Fitting a nanobody to a response regulator receiver protein

The site on this bacterial response regulator receiver protein poses a mixed chemical problem. Leucines, a proline and a valine offer greasy surface across helices and a loop, but charged side chains and exposed backbone lie close by. A binder has to cover the first kind of surface without stranding the polar groups of the second.

The target sequence is: MPKFPLKRVMYIEDEPDIRSIVQIALEKIGGLTVTTCGSGRETIGLALDFNPDLILLDVMMPDMDGFAVLQAIRSLPQLVNVPVVFVTAKTQSHEIDQYKEEGISDIITKPFDPVALPKIINDIWEKIYE

The starting nanobody is: QVQLQESGGGLVQAGGSLRLSCAASGRTSSILSTGWFRQAPGTEREFVAAIIWSDGTTYYADSVKGRFTISIDKAKNTVYLQMNSLKPEDTAVYYCAAAARVGRRYYATYWGQGTQVTVSS

Predicted complex (target, then binder):
């Protein structure tokens, strides 16, 4: 796949305050085009309309099964090749290894500095395509 | 190992209708979904509609909602796109694509070769 700059980021997160802070940081500091989603049910429809380059998926949502969301993304031709990065508070190595076995591109651990997040995801993006 | 064959394209007057077919062969039990995409000259390929094979759930681009209907005949492994109230802006090569599970964690996309739809004013 040819390398191209990251532009379109979708962030799936059920906490509205976190969604707002991350959207502002990615847009204003990162210069990215961003959409956010608080619902697993709405994720697929929004992703198809938005056509993301990268999806950030918070797997620590009590009301939303992050692995089921991942499987739904993978089941559609437009979305199957879109890199998915898990966002998680889990830091134990066996939990991280289990997540990587699900075929995701990388993991971001919470807590993170929203100001630093644009650089973090751009570094991940460059690693995927190197 | 999935092969897709589109049919049903052609020339139609604005306001008219066409029905596209996407027949799948090969390892069709591996197919999770089929989507329709279109590309006009000088533009990027865009999503039109998709259907999930297991439960029939459908998705549509906003530009086609209310005018296009995607459906599936599982016995024939064929997905259809009924296109009504066609506009010149719908002129494009239409491609079907299937997402398929090819391993425990591996997915592949298979594409047809496309069918031309031309809508004259």
């Amino acid at each position: 796949m040819p390398k191209f700059p990251l532009k379109r980021v979708m962030y799936i997160e059920d906490e509205p305050d976190i969604r707002s802070i991350v959207q502002i940081a990615l847009e204003k500091i990162g210069g990215l085009t961003v959409t956010t989603c608080g619902s697993g049910r709405e994720t697929i429809g929004l992703a198809l309309d938005f056509n993301p380059d990268l999806i950030l998926l918070d797997v620590m949502m009590p009301d939303m099964d992050g692995f089921a969301v991942l499987q739904a993304i993978r089941s559609l031709p437009q979305l199957v090749n879109v890199p998915v990065v898990f966002v998680t508070a889990k830091t134990q190595s066996h939990e991280i290894d289990q997540y990587k076995e699900e075929g995701i591109s990388d993991i971001i651990t919470k807590p993170f500095d929203p100001v630093a997040l644009p650089k973090i995801i751009n570094d991940i993006w460059e690693k995927i395509y190197e | 190992q999935v092969q897709l064959q589109e049919s049903g394209g052609g020339l139609v007057q604005a306001g008219g209708s066409l029905r596209l077919s996407c027949a799948a062969s090969g390892r069709t039990s591996s197919i999770l979904s089929t989507g329709w995409f279109r590309q006009a000259p000088g533009t990027e390929r865009e999503f039109v509609a998709a259907i999930i094979w297991s439960d029939g759930t459908t998705y549509y681009a906003d530009s086609v909602k209310g005018r296009f209907t995607i459906s599936i005949d599982k016995a024939k492994n064929t997905v259809y796109l009924q296109m009504n109230s066609l506009k010149p802006e719908d002129t494009a090569v239409y491609y079907c694509a299937a997402a398929a599970r090819v391993g425990r964690r591996y997915y592949a996309t298979y594409w047809g070769q496309g069918t031309q739809v031309t809508v004259s004013s």

Residues are numbered sequentially along each chain, without an antibody scheme, and CDR1 to CDR3 are the nanobody's binding loops. All structures and binding effects here come from computation, not laboratory measurement. Each step makes replacements in the current lead, initially the starting nanobody, and is judged against it.

Problem 1: Is Thr109Ser, in CDR3, predicted to be favourable or unfavourable for binding?

Solution: Favourable, and it becomes the current lead. The threonine only grazes target Pro77, Val80 and Asn81, whereas serine settles against Pro77. Shedding a methyl group may let it approach more closely, although binder Phe47 loses touch with target Gln78.

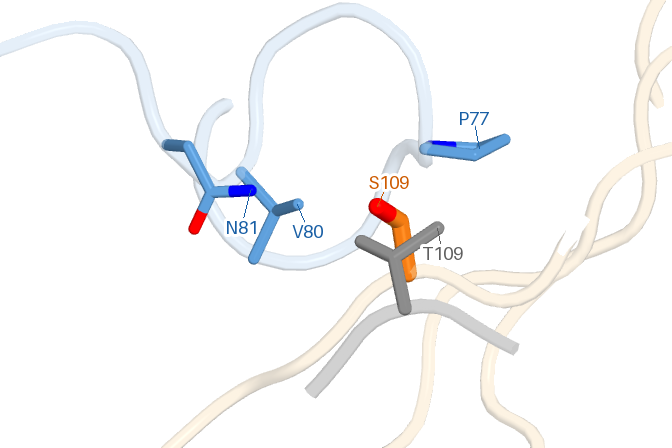
Thr109Ser beside target Pro77, Val80 and Asn81, with the old side chain gray, the new one orange and target residues blue. Each close-up shows one of several predicted models, with close polar atoms joined by dashes; the text counts only contacts that most of the models share.

Problem 2: Is the CDR2 variant Tyr59Gly worth pursuing for binding?

Solution: No, it is predicted to bind far worse. The tyrosine lies against Ile44 and Leu48 on a target helix, and with glycine no reliable complex emerges. Removing the ring probably leaves these hydrophobic side chains uncovered.

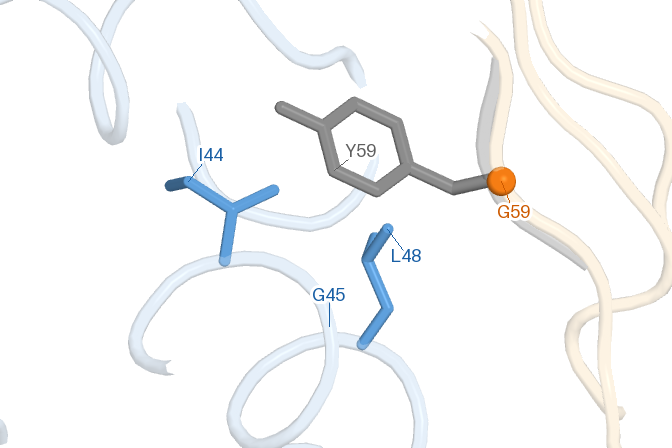
Tyr59Gly, overlaid on the lead's pose, with target Ile44, Gly45 and Leu48.

Problem 3: Is complex formation favoured or disfavoured by Tyr107Trp, in CDR3?

Solution: Disfavoured, according to the prediction. Both rings rest on target Arg74 and Val80, so the contacts do not explain the loss.

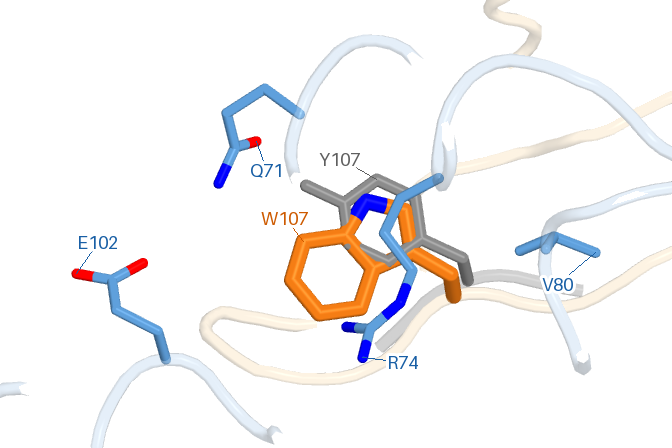
Tyr107Trp with target Gln71, Arg74, Val80 and Glu102.

Problem 4: Should Tyr107Met go into the affinity-maturation round?

Solution: No, it is expected to undermine binding severely. Methionine keeps the contact with target Arg74 but loses Val80. A flexible chain may be a poor substitute for a flat ring, which can lie along an arginine.

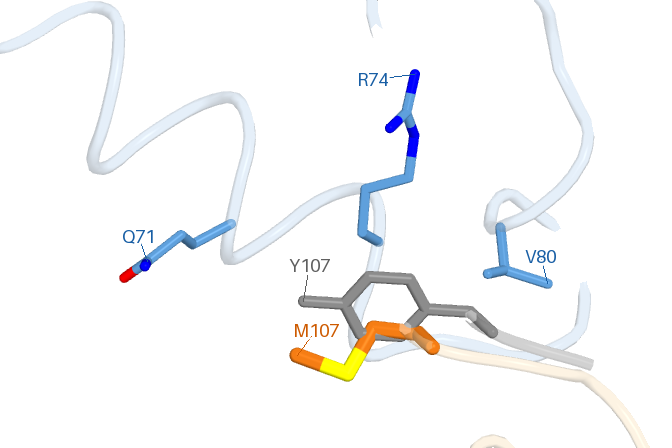
Tyr107Met with target Gln71, Arg74 and Val80.

Problem 5: Is Ser33Pro + Arg105Lys + Tyr107Trp, spanning CDR1 and CDR3, favourable or unfavourable?

Solution: Strongly unfavourable for predicted binding, with no trustworthy pose. In the lead, Ser33 hydrogen-bonds to the backbone of target Ser75, Arg105 does so to the backbone of target Glu101 while touching Glu101 and Glu102, and Tyr107 covers target Arg74 and Val80. Proline has no hydrogen bond donor and tryptophan already costs something alone, but the blame cannot be divided.

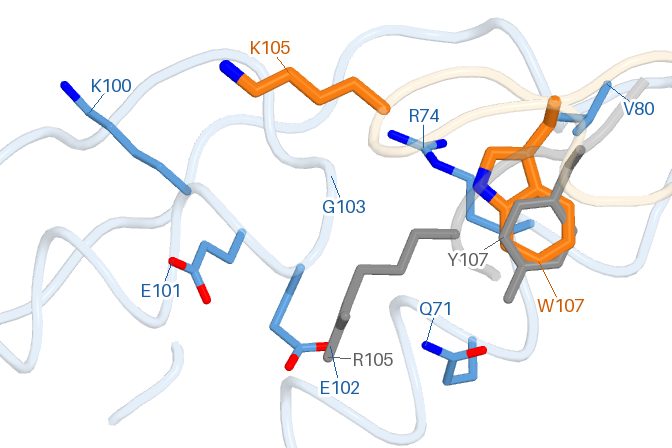
Tyr107Trp and Arg105Lys with target residues including Arg74, Val80, Glu101 and Glu102.

Problem 6: Is Ser33Thr + Val102Leu + Arg105Asn, also in CDR1 and CDR3, worth pursuing?

Solution: Yes, it is predicted to bind far better, and all three replacements enter the current lead. Thr33 keeps the hydrogen bond to the target's Ser75 backbone and adds contact with Pro77. Asn105 keeps the bond to the target's Glu101 backbone and still touches Glu102, though it no longer packs against Glu101. Binder position 102 makes no consistent contact as valine or leucine.

Elsewhere, salt bridges form from binder Glu44 to target Arg8 and from binder Arg104 to target Glu102, and Ser109 gains a hydrogen bond to the target's Pro77 backbone. Binder Ile52 lets go of target Leu76, and Tyr107 of target Val80. The new polar links may account for the gain, but no single replacement can claim it.

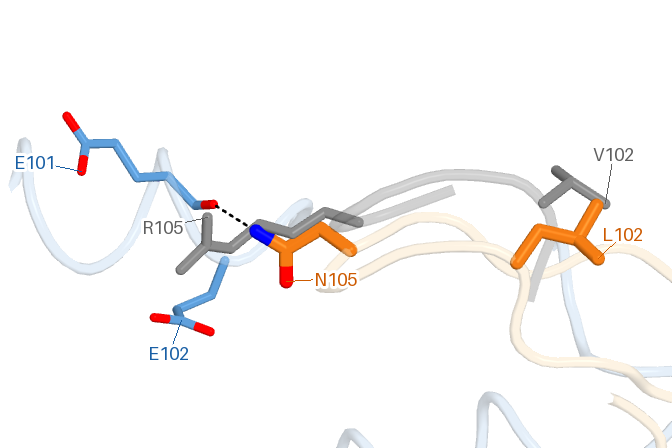
Arg105Asn and Val102Leu with target Glu101 and Glu102.

Problem 7: Does Tyr107Glu favour or disfavour complex formation?

Solution: It is computed to disfavour it heavily. Tyrosine leans on target Arg74, and although glutamate could in principle pair with that charge, no dependable pose results. The position seems to need the ring's surface more than an opposite charge.

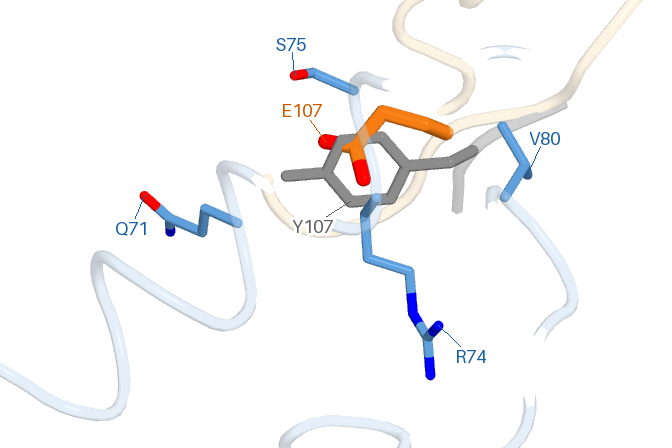
Tyr107Glu, overlaid on the lead's pose, with target Gln71, Arg74, Ser75 and Val80.

Problem 8: Should Thr33Gln + Gly35Trp + Tyr59Val, in CDR1 and CDR2, go into affinity maturation?

Solution: No, predicted binding falls sharply, and the nanobody cannot be placed with confidence. In the lead, Thr33 bonds to the target's Ser75 backbone and touches Pro77, Gly35 brushes the same proline, and Tyr59 covers target Ile44, Gly45 and Leu48. Crowding near the loop and lost cover on the helix are both plausible causes.

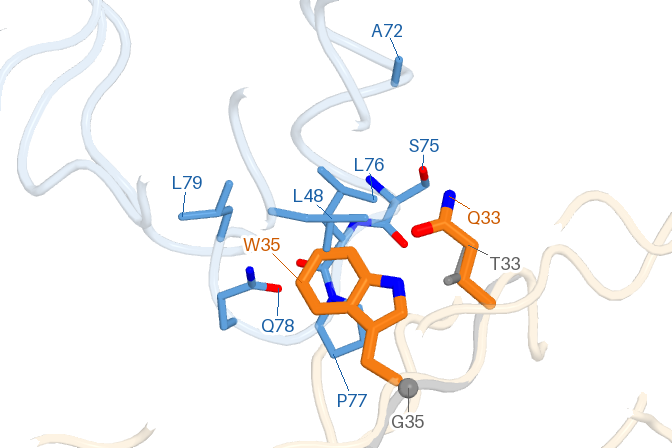
Thr33Gln and Gly35Trp, overlaid on the lead's pose, with target residues including Ser75, Leu76, Pro77 and Gln78.

Problem 9: Is Leu32Phe, in CDR1, favourable or unfavourable for binding?

Solution: Very unfavourable in the model. Leucine sits against target Ser75, while phenylalanine yields no convincing complex. Both are hydrophobic, so shape is the likelier issue.

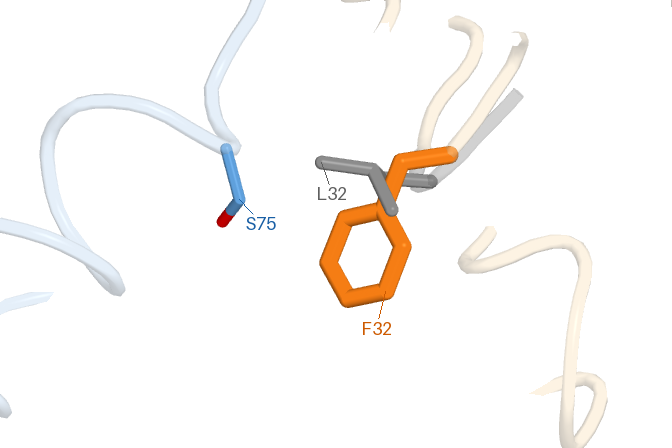
Leu32Phe with target Ser75.

Problem 10: Is the CDR2 variant Ala50Leu worth pursuing?

Solution: Yes, it is predicted to bind better and becomes the current lead. Alanine scarcely reaches target Leu48, but leucine meets Leu48, Leu76 and Pro77, apparently filling a hydrophobic gap between helix and loop. Binder Trp111 also gains contact with target Pro77, and Thr33 shifts its packing from that proline to target Ser75.

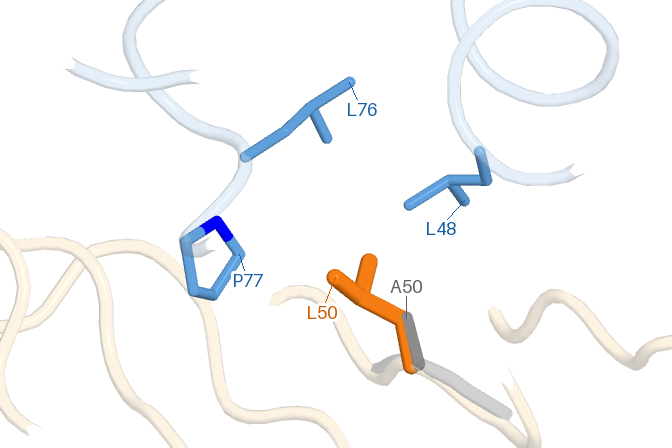
Ala50Leu with target Leu48, Leu76 and Pro77.

Problem 11: Is complex formation favoured or disfavoured by Ala99Tyr, in CDR3?

Solution: Strongly disfavoured, by prediction. Alanine nestles against target Ser75, Leu76 and Pro77. With tyrosine the nanobody adopts a different pose, in which the ring touches target Arg74 and Ser75. There is probably no room for it in the original arrangement.

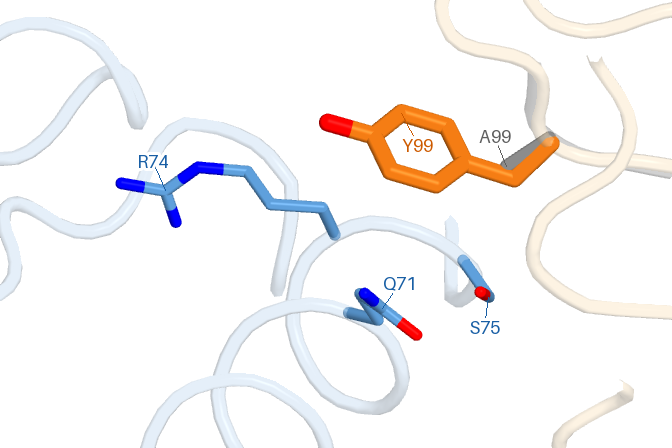
Ala99Tyr, with the old binder overlaid on the new pose, beside target Gln71, Arg74 and Ser75.

Problem 12: Should Ser109Gly go into affinity maturation?

Solution: It is optional, since predicted binding is about the same, and the lead keeps serine. Serine hydrogen-bonds to the target's Pro77 backbone and rests on Pro77 and Val80, while glycine only skims them. Those contacts appear dispensable, and with threonine's earlier showing this suggests that smallness matters more here than the hydroxyl.

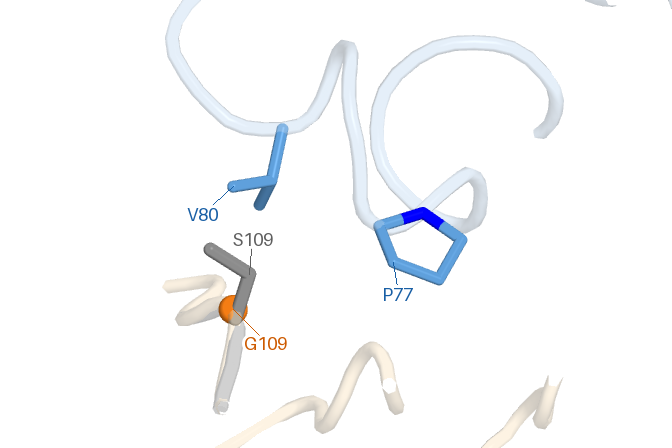
Ser109Gly with target Pro77 and Val80.

Problem 13: Is Thr33Ser + Tyr107Ile + Ser109Pro favourable or unfavourable?

Solution: Predicted binding is much weaker, so unfavourable. Ser33 retains the bond to the target's Ser75 backbone but loses the packing there. Ile107 keeps target Arg74 and adds Val80. Pro109 touches target Val80 but gives up both the bond and the contact with Pro77. Binder Tyr59, Ala99 and Trp111 also lose target Gly45, Leu76 and Pro77, respectively. The interface seems to loosen broadly, with no one replacement identifiable as the cause.

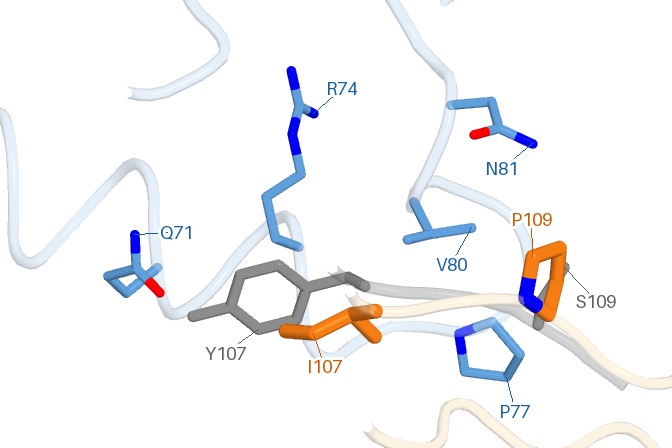
Ser109Pro and Tyr107Ile with target residues including Arg74, Pro77 and Val80.

Problem 14: Is the Tyr59Leu variant worth pursuing?

Solution: No, it is expected to bind far worse. Leucine hardly reaches target Ile44, Gly45 and Leu48, all of which tyrosine covers, and binder Leu50 loses target Leu48 and Leu76. Hydrophobicity alone seems insufficient. A broad ring can lie flat where a glycine leaves the helix surface open, and it may support the neighbouring contacts too.

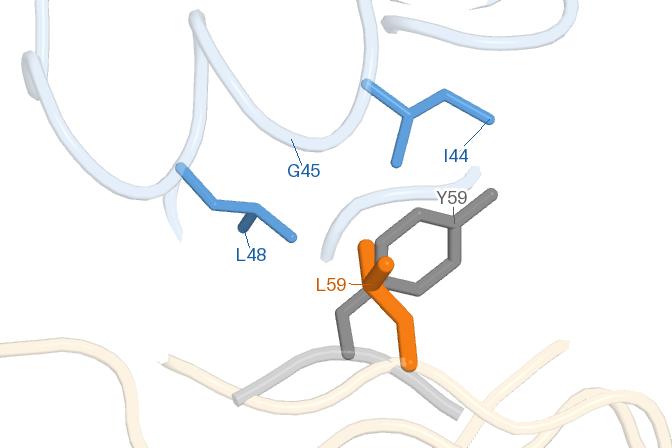
Tyr59Leu with target Ile44, Gly45 and Leu48.

Problem 15: Does Asn105Tyr, in CDR3, favour or disfavour complex formation?

Solution: Neither; the prediction is roughly unchanged, and asparagine stays. Its hydrogen bond to the target's Glu101 backbone is exchanged for tyrosine's bond and packing with target Glu102, while Ala99 loses target Leu76. This acidic patch appears to accept different hydrogen bond donors.

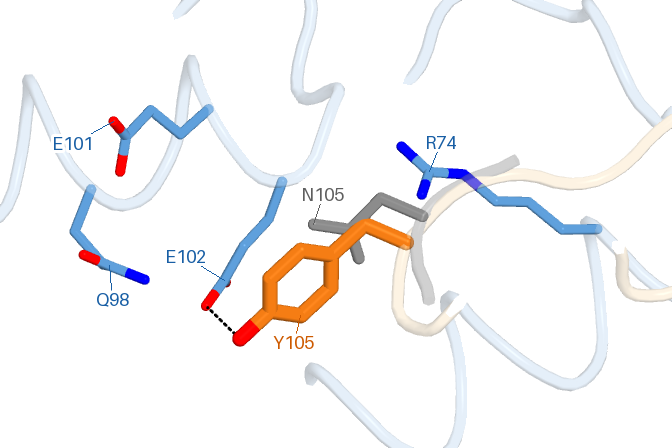
Asn105Tyr with target Arg74, Gln98, Glu101 and Glu102.

Problem 16: Should Leu32Val go into affinity maturation?

Solution: No, it looks very damaging to predicted binding. Leucine contacts target Ser75, and the shorter valine gives no credible pose. With a larger and a smaller side chain both faring badly, leucine may fit precisely or help shape CDR1, though its modest contact cannot tell us which.

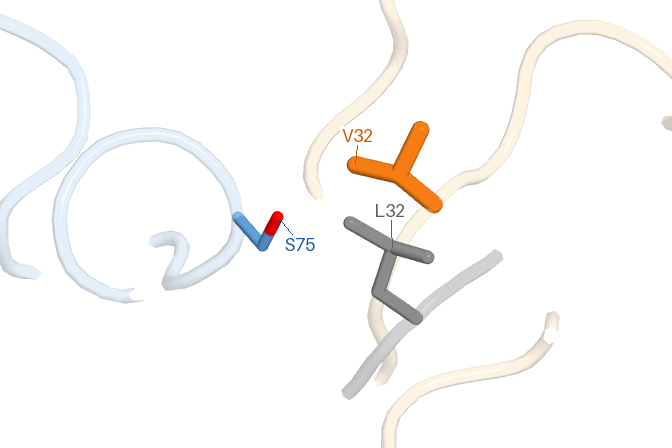
Leu32Val with target Ser75.

Problem 17: Is Thr33Asp + Tyr59Asp + Ala99Leu favourable or unfavourable?

Solution: Highly unfavourable as modelled, with no well-defined complex. In the lead, Thr33 bonds to and rests on target Ser75, Tyr59 covers target Ile44, Gly45 and Leu48, and Ala99 fits against target Ser75, Leu76 and Pro77. Losing a hydroxyl donor, putting charge on a greasy patch and crowding a tight spot could each contribute.

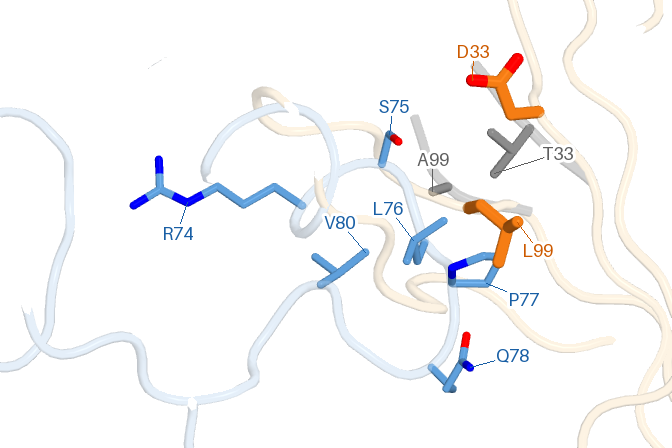
Ala99Leu and Thr33Asp, overlaid on the lead's pose, with target residues including Ser75, Leu76 and Pro77.

The best design overall is the lead from step 10, carrying Ser33Thr + Ala50Leu + Val102Leu + Arg105Asn + Thr109Ser. It is predicted to bind far better than the start, through a confidently modelled interface.

Its sequence is: QVQLQESGGGLVQAGGSLRLSCAASGRTSSILTTGWFRQAPGTEREFVALIIWSDGTTYYADSVKGRFTISIDKAKNTVYLQMNSLKPEDTAVYYCAAAARLGRNYYASYWGQGTQVTVSS

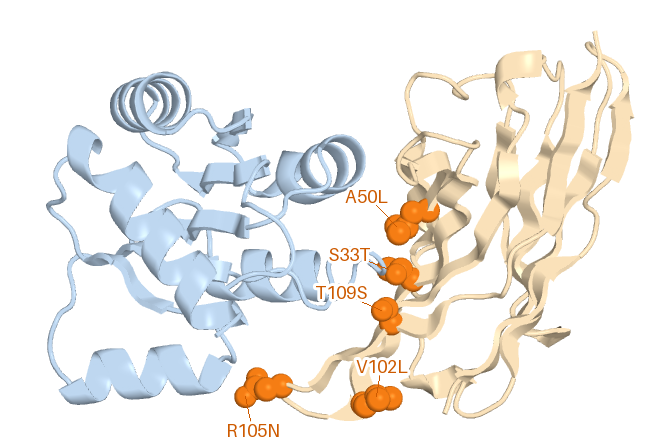
The final complex, with the target pale blue, the binder pale orange and side chains that differ from the start as orange spheres.

What does this target want? The predictions favour close, mostly hydrophobic cover around its Pro77, supplied by binder Phe37, Leu50, Ala97, Ala99, Ser109 and Trp111. Leucine suits binder position 50, where it joins Phe47 on target Leu48, while positions 99 and 109 do best small. Tyrosine is preferred at binder position 59, over target Ile44, Gly45 and Leu48, and at 107, against target Arg74. Leucine is preferred at 32, beside target Ser75.

Around that core, the favoured design places a hydroxyl side chain at binder position 33 by the target's Ser75 backbone, a donor such as asparagine or tyrosine at 105 by target Glu101 and Glu102, and binder Glu44 opposite target Arg8. The predictions argue against exchanging the tyrosines at 59 and 107, resizing Leu32 or putting bulk at 99. They favour added size where there is a hydrophobic gap to fill.